# Antibody Fv designs against an Actinomycetes flavin reductase family protein

Target, a flavin reductase family protein from Actinomycetes (residues unprefixed): MTANVDERPIASSLRRTARRFATGVTVVAVRRGAETYGLTANSFLTLSLEPPLIGVSVTARGRMRRLTEPGGHFGVSILCGHQHEYAQHFAAHARAGLPPHLPPLITDGTPAPLVPGCAAYFVCRIEHIYPVGDHDLIVGEVIECDAPNLEEPPLIFLDGGYRTAGDEVSDD

Starting Fv (heavy chain H:, light chain L:, each numbered sequentially): VH: EVQLQESGPSLVKPSQTLSLTCSVTGDFRFLSGLSWIRKFPGNKLEYMGYIKIFGSTYYHPSLKSRISITRDTSKNQHYLQLSSVTTEDTATYYCANIRLGYWGEGTLVTVSA VL: DIVLTQSPATLSVTPGDSVSLSCRASQSVGMYLHWYQQKSHESPRLLIKYATQLESGIPSRFSGSGSGTDFTLSINSVETEDFGMYFCQQGTTKNRTFGGGTKLEIK

Predicted structure:
Amino acid sequence: MTANVDERPIASSLRRTARRFATGVTVVAVRRGAETYGLTANSFLTLSLEPPLIGVSVTARGRMRRLTEPGGHFGVSILCGHQHEYAQHFAAHARAGLPPHLPPLITDGTPAPLVPGCAAYFVCRIEHIYPVGDHDLIVGEVIECDAPNLEEPPLIFLDGGYRTAGDEVSDD
Amino acid sequence: EVQLQESGPSLVKPSQTLSLTCSVTGDFRFLSGLSWIRKFPGNKLEYMGYIKIFGSTYYHPSLKSRISITRDTSKNQHYLQLSSVTTEDTATYYCANIRLGYWGEGTLVTVSA
Amino acid sequence: DIVLTQSPATLSVTPGDSVSLSCRASQSVGMYLHWYQQKSHESPRLLIKYATQLESGIPSRFSGSGSGTDFTLSINSVETEDFGMYFCQQGTTKNRTFGGGTKLEIK
């Protein structure tokens, strides 16, 4: 919708307009005790190489923010195109378990949960949390990262929907 | 909190395979990847290699023909195997996550006839 | 391999002295240089990460400086618990290496 913005709250126009910016899709996950919590996010960004830092923006009063603190850990799993059901599940804010056909998050051998078979992942120690309006930017030092499934097309978020990457653009 | 403990034979004969186990106790879910490091007599440290969360490995090129790092997540154990040992492999062996600062206590392995 | 040369090999001091330990890399490691302490019969302990960042729980009398090839670990007012070995370690590549160490001992 490119209609008259003056007749709409700027916040909804901002959200609609931002959806034109294609992004990858991540599951941000934390563990507290025996419980895990995951949240679908497209606000992932790389911040620094020296030291190696990444960031994720989360709502300031949301459950993910309440489960995070400096010195804690979080995982970021970049989803493959065939993993859209993980994205749907963790976007729904439901605490229901994953559908039986989806492997559970990996919690053993990692300080933070990860999506099995993801395109790439980051395991981070939280260094800083910066308030930014109604969101907080969680800044993590990368402890380990890898891209174990380079041949899998990533999951894309564009225009409010999930897609896969198309063919490489040629010079034809 | 995470505790790491190395175990295995303290004496190995030349040409044999050195086999060590790293047992992870406590909340090992906070442990990203695992590395093996050894300290020679004279305080020289050598980074031997590591295994990542999804099982991919890296080995120092000088050891690549002789080293294997594996794990069994159901037992919370990681394993080091070093084949064709010589007396120059005598060292204290550590398992560790260097980035998170967790180290085992170390175990001295002597290679002699 | 990137060679890390630590100097001096041994440093004898009296508690209360301030000291500096040097680590020189054979090629640039940027800021991927870390400092460890190892006391007798103990495992190494991370002190400084990324050249200058103090690890949580490490006393503020420890500090790190430098980038590229030349790095320094400083201890302001050495305490008796600080005696032991100090190692630098680089992590710019998968071939991580350690320096030869500096022994900090009581004079």

All structures and binding effects described here are computed predictions, not measurements.

## H:I53R

In CDR-H2, H:I53 rests against target residues T110, L114, Y121, V123 and E144, and its backbone hydrogen-bonds to E144. Substitution with arginine is predicted to be severely damaging. The design cannot be placed reliably on the target, so its contacts are unknown. A long, charged side chain probably fits poorly on this largely nonpolar patch. The starting design remains the incumbent, the best so far.

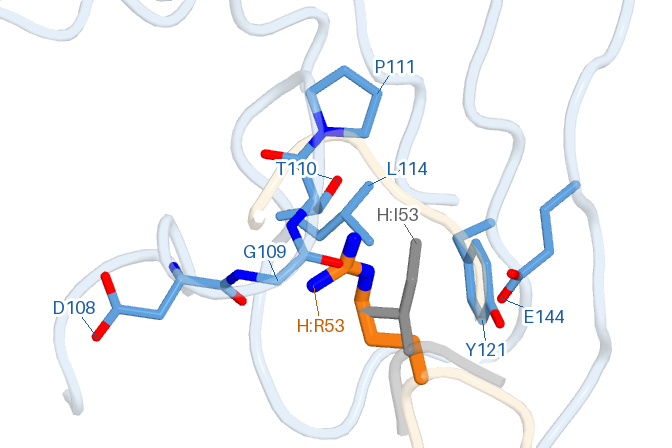
H:I53R overlaid on the earlier pose, with the old side chain gray, the new one orange and target residues, including T110, L114 and Y121, blue. The close-ups each come from a single predicted structure, whose polar contacts are dashed; the description keeps to bonds found in a majority of the models.

## H:I98F + L:M31L

H:I98 in CDR-H3 has no stable target contact, while L:M31 in CDR-L1 hydrogen-bonds to E50 through its backbone. The design is predicted to bind more tightly and becomes the incumbent. H:F98 lies against E144, and L:L31 adds packing to the backbone bond with E50. Either gain may outweigh the contacts lost by H:L100 with I143 and by L:K49, including its salt bridge to E127.

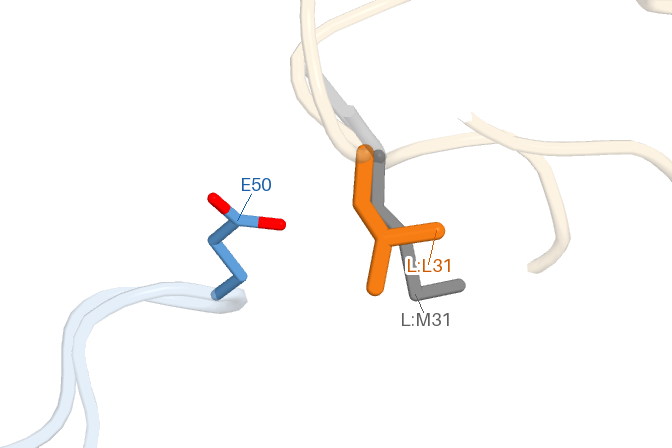
L:M31L beside target E50.

## H:R99I

H:R99 in CDR-H3 leans on I143. With isoleucine, predicted binding is stronger, and the substitution is carried forward. H:I99 touches the same residue, suggesting that a compact hydrocarbon suits nonpolar I143 better than a flexible, charged side chain does.

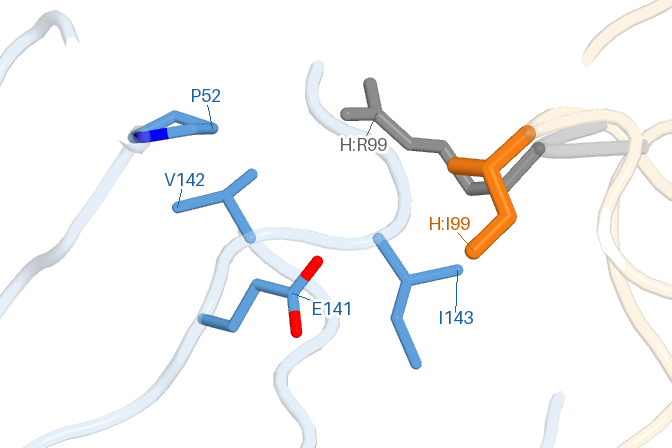
H:R99I with target P52, E141, V142 and I143.

## H:I53Y

In the incumbent, H:I53 contacts T110, L114, Y121 and E144. The tyrosine design is far inferior by the score and is dropped. H:Y53 keeps the backbone bond to E144 but gives up the original packing, instead meeting I106 and hydrogen-bonding to the D108 backbone. Neighboring H:F54 loses P116. The ring appears too large for the space isoleucine fills.

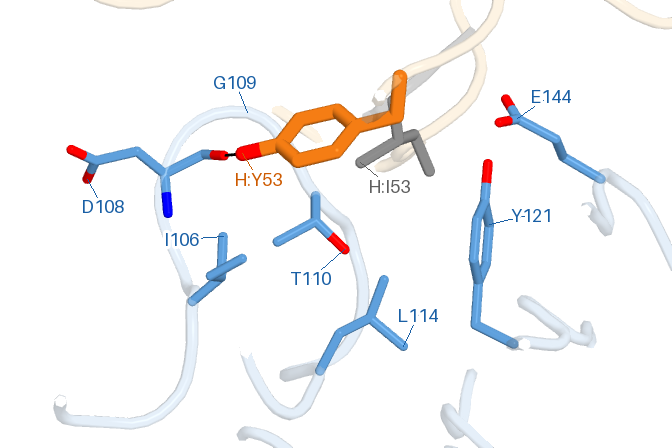
H:I53Y among target I106, D108, T110, L114, Y121 and E144.

## H:L31P + H:S56A + L:Q53Y

H:L31 in CDR-H1 sits against G109 and shares a backbone hydrogen bond with T110. H:S56 in CDR-H2 hydrogen-bonds to D146, and L:Q53 in CDR-L2 grazes P51. Predicted binding is much weaker with these substitutions, so the incumbent stands.

L:Y53 packs against P51, but the bonds to T110 and D146 disappear. Proline restricts the backbone and lacks an amide hydrogen, while alanine has no hydroxyl. Either could contribute, although the effects are not separated.

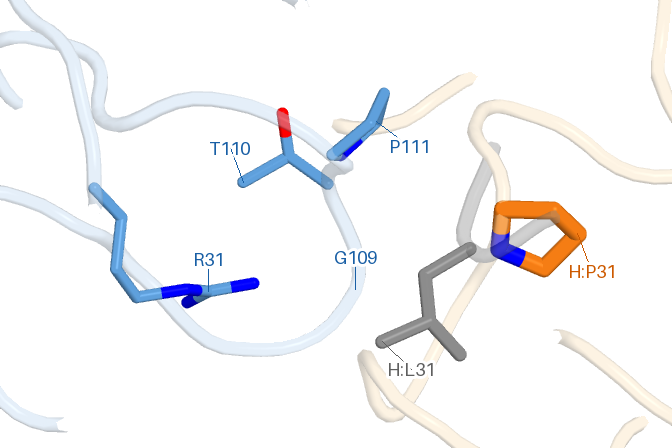
H:L31P near target R31, G109, T110 and P111.

## H:K52N + H:I53V

H:K52 in CDR-H2 lies along E144 and D146, forms a salt bridge with D146 and hydrogen-bonds to the C145 backbone. H:I53 fills the patch around L114. The pair of substitutions is predicted to be strongly damaging and is not kept.

H:N52 hydrogen-bonds to Y121 and D146, H:V53 no longer reaches L114, and H:S56 loses its bond to D146. Removing a positive charge beside acidic residues is plausibly costly, but reduced packing could also matter.

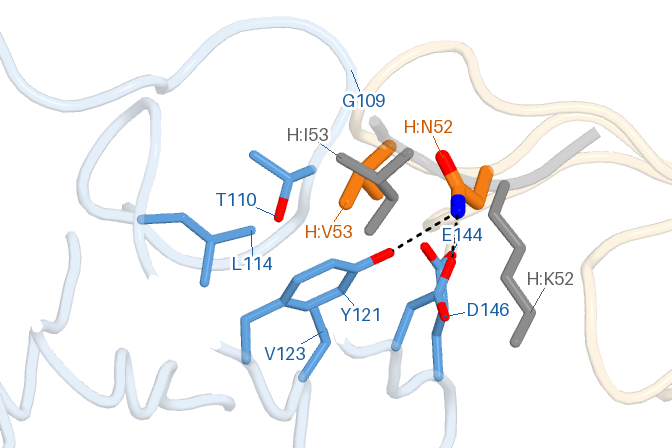
H:K52N + H:I53V with target L114, Y121, E144 and D146.

## H:F28Q + L:Y32L

H:F28 in CDR-H1 rests on target R31. L:Y32 in CDR-L1 covers L49, E50 and P52 and hydrogen-bonds to the L49 backbone. The substitutions are predicted to be tolerated, without displacing the incumbent. H:Q28 makes only glancing contacts, and L:L32 retains just the packing with E50. The contacts do not explain why these losses cost so little.

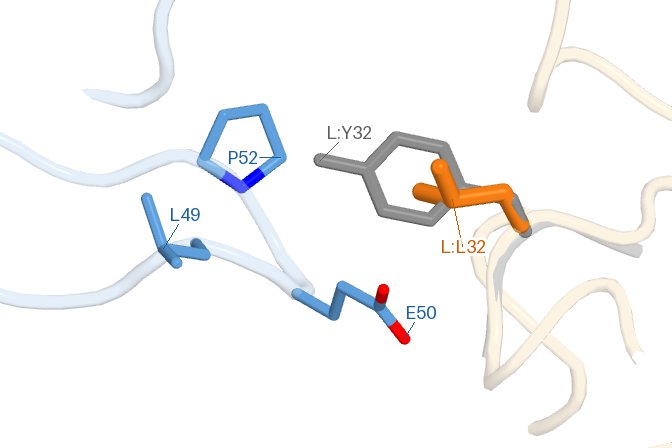
L:Y32L beside target L49, E50 and P52.

## H:R29H + H:L31I + H:G101E

H:R29 in CDR-H1 brushes H73 and P111, H:L31 engages G109 and the T110 backbone, and H:G101 in CDR-H3 has no persistent contact. The combination is predicted to be advantageous and becomes the incumbent.

H:E101 forms a salt bridge with R125, whereas H:H29 and H:I31 only skim the target and the T110 backbone bond is lost. The new charge pair is a plausible source of the gain, though it is not isolated here.

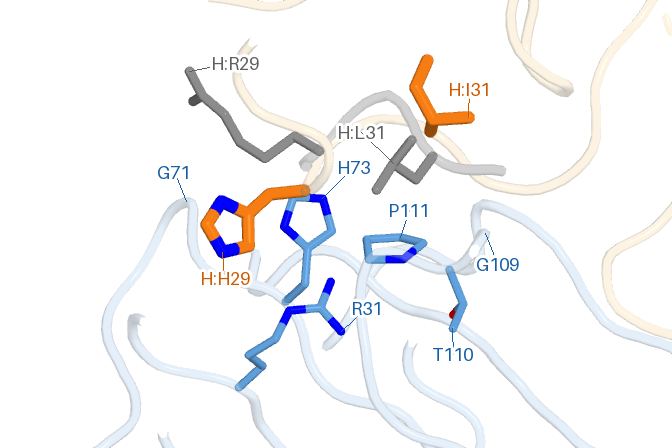
H:R29H + H:L31I near target R31, H73, G109, T110 and P111.

## H:I53V

H:I53, still against T110, L114, Y121 and E144, now changes to valine alone. Predicted binding is about the same, and the incumbent keeps isoleucine. H:V53 loses Y121 but holds the other contacts, while H:S32 gains a hydrogen bond to E144. A slightly smaller branched side chain apparently fits where arginine and tyrosine do not. This casts suspicion on H:K52N in the earlier pair, although the background differs.

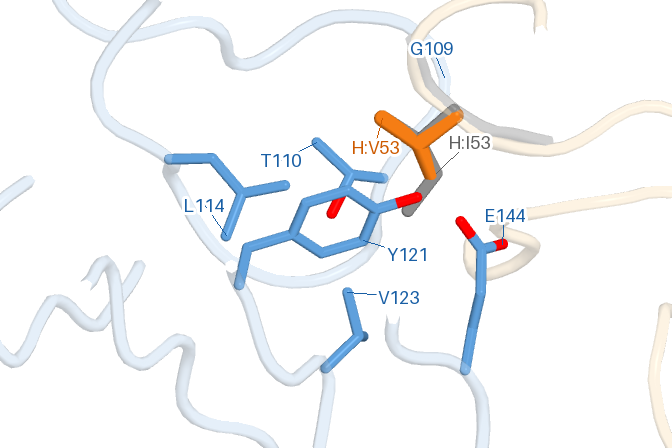
H:I53V among target T110, L114, Y121, V123 and E144.

## H:S32F + H:E101M

H:S32 in CDR-H1 lightly contacts G109, P111, I143 and E144, and H:E101 pairs with R125. The design is predicted to bind far more weakly and is discarded.

H:F32 presses against P111 and I143. H:M101 touches R125 without complementing its charge, and L:E55 forms a salt bridge to it instead. Loss of the glutamate, crowding by phenylalanine, or both may account for the decline.

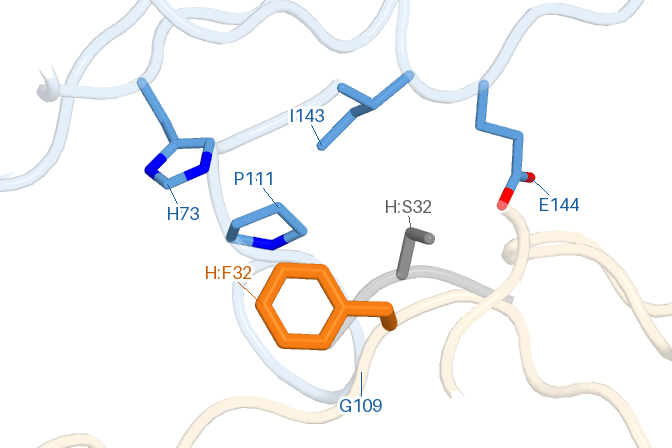
H:S32F with target H73, G109, P111, I143 and E144.

## H:S32A + H:K52N + H:I53V

H:S32 has only marginal contacts, H:K52 engages E144 through D146, and H:I53 occupies the L114 patch. This design is inferior by the score, leaving the incumbent in place.

H:A32 meets I143, and H:V53 preserves the contacts of isoleucine. H:N52 again bonds to Y121 and D146, but the salt bridge, the C145 bond and the H:S56 bond to D146 are gone. Because valine alone is tolerated, losing lysine is the likeliest cause.

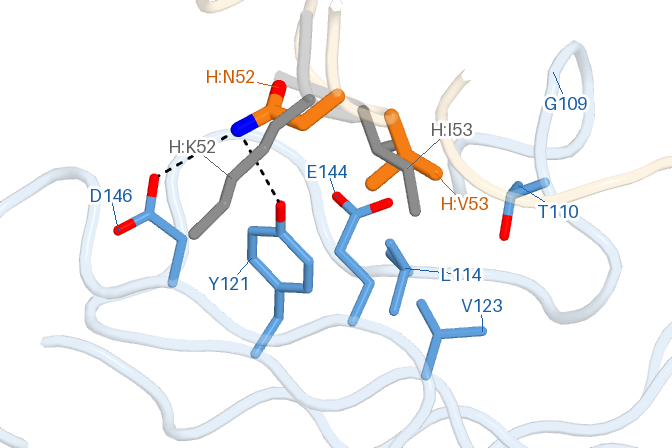
H:K52N + H:I53V beside target T110, L114, Y121, E144 and D146.

## H:S32A + H:S56R

H:S32 sits loosely near P111 and E144, while H:S56 hydrogen-bonds to D146. Predicted binding is essentially unchanged, and neither substitution is retained. H:A32 packs against P111 and E144. H:R56 gains a salt bridge to D146 as H:K52 loses its own, so one charge pair may simply replace another.

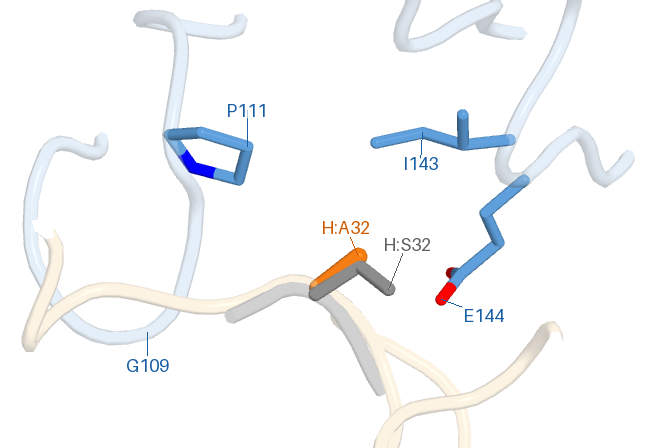
H:S32A near target G109, P111, I143 and E144.

## H:S56R

Here the only change is to H:S56, the hydrogen-bond partner of D146. The substitution is predicted to be tolerated but offers no clear gain, so the incumbent stays. H:R56 forms a salt bridge with D146 and bonds to the A147 backbone, and this time H:K52 keeps its bridge. Exchanging partners therefore cannot explain both arginine designs. The cost of desolvating and ordering the long side chain may offset its contacts.

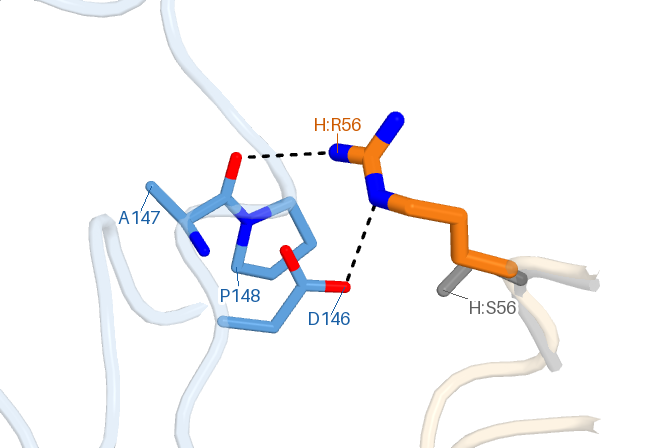
H:S56R with target D146, A147 and P148.

## H:F54W

H:F54 in CDR-H2 nestles among I106, L114, C118, Y121 and P148. With tryptophan, predicted binding is much weaker, and phenylalanine is retained. H:W54 gains P116 but loses C118, and H:S56 no longer bonds to D146. The larger ring probably sits differently in this hydrophobic pocket and disturbs the adjoining loop.

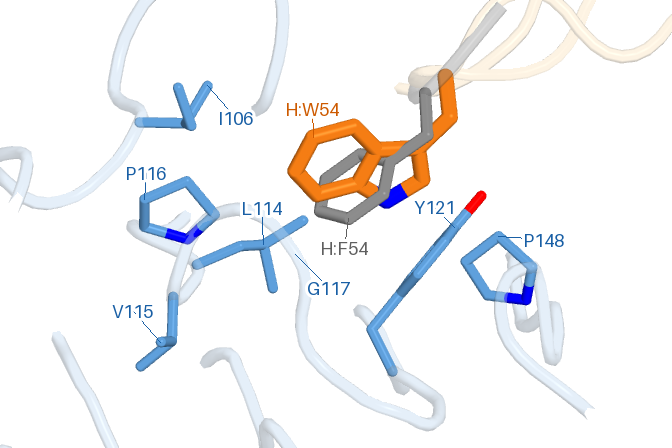
H:F54W among target I106, L114, P116, Y121 and P148.

## H:R29H + H:L31I + H:I98F + H:R99I + H:G101E + L:M31L

The best design overall carries these substitutions. It is predicted to bind far more tightly than the starting Fv, and its interface is modelled with confidence.

Final sequence: VH: EVQLQESGPSLVKPSQTLSLTCSVTGDFHFISGLSWIRKFPGNKLEYMGYIKIFGSTYYHPSLKSRISITRDTSKNQHYLQLSSVTTEDTATYYCANFILEYWGEGTLVTVSA VL: DIVLTQSPATLSVTPGDSVSLSCRASQSVGLYLHWYQQKSHESPRLLIKYATQLESGIPSRFSGSGSGTDFTLSINSVETEDFGMYFCQQGTTKNRTFGGGTKLEIK

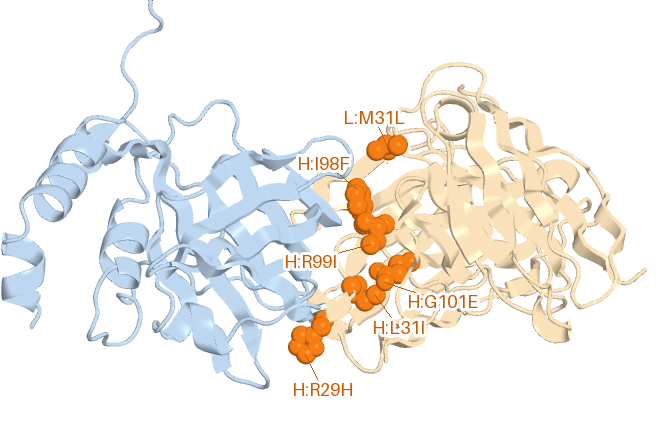
The final complex, with the target pale blue, the binder pale orange and side chains that differ from the start as orange spheres.

## What the predictions favor

The predictions favor a close fit in CDR-H2: lysine at H:52 for C145 and D146, isoleucine or valine at H:53 for the patch around L114, and phenylalanine at H:54 for the adjacent pocket. H:56 accepts serine or arginine beside D146, while the backbones of H:G33 and H:I53 hydrogen-bond to E144.

In CDR-H3, isoleucine is preferred to arginine at H:99, against I143. Glutamate at H:101 facing R125, phenylalanine at H:98 against E144 and leucine at L:31 against E50 belong to favorable combinations, though their individual value is unresolved. The light chain also supplies L:K49, paired with E141, and aromatic packing from L:Y50 on P51 and P52, neither of which is varied. The rings at H:28 and L:32 appear replaceable.

The clearest changes to avoid are arginine or tyrosine at H:53 and tryptophan at H:54. Combinations that remove the charge at H:52 or H:101, or place proline at H:31, are also predicted to bind more weakly.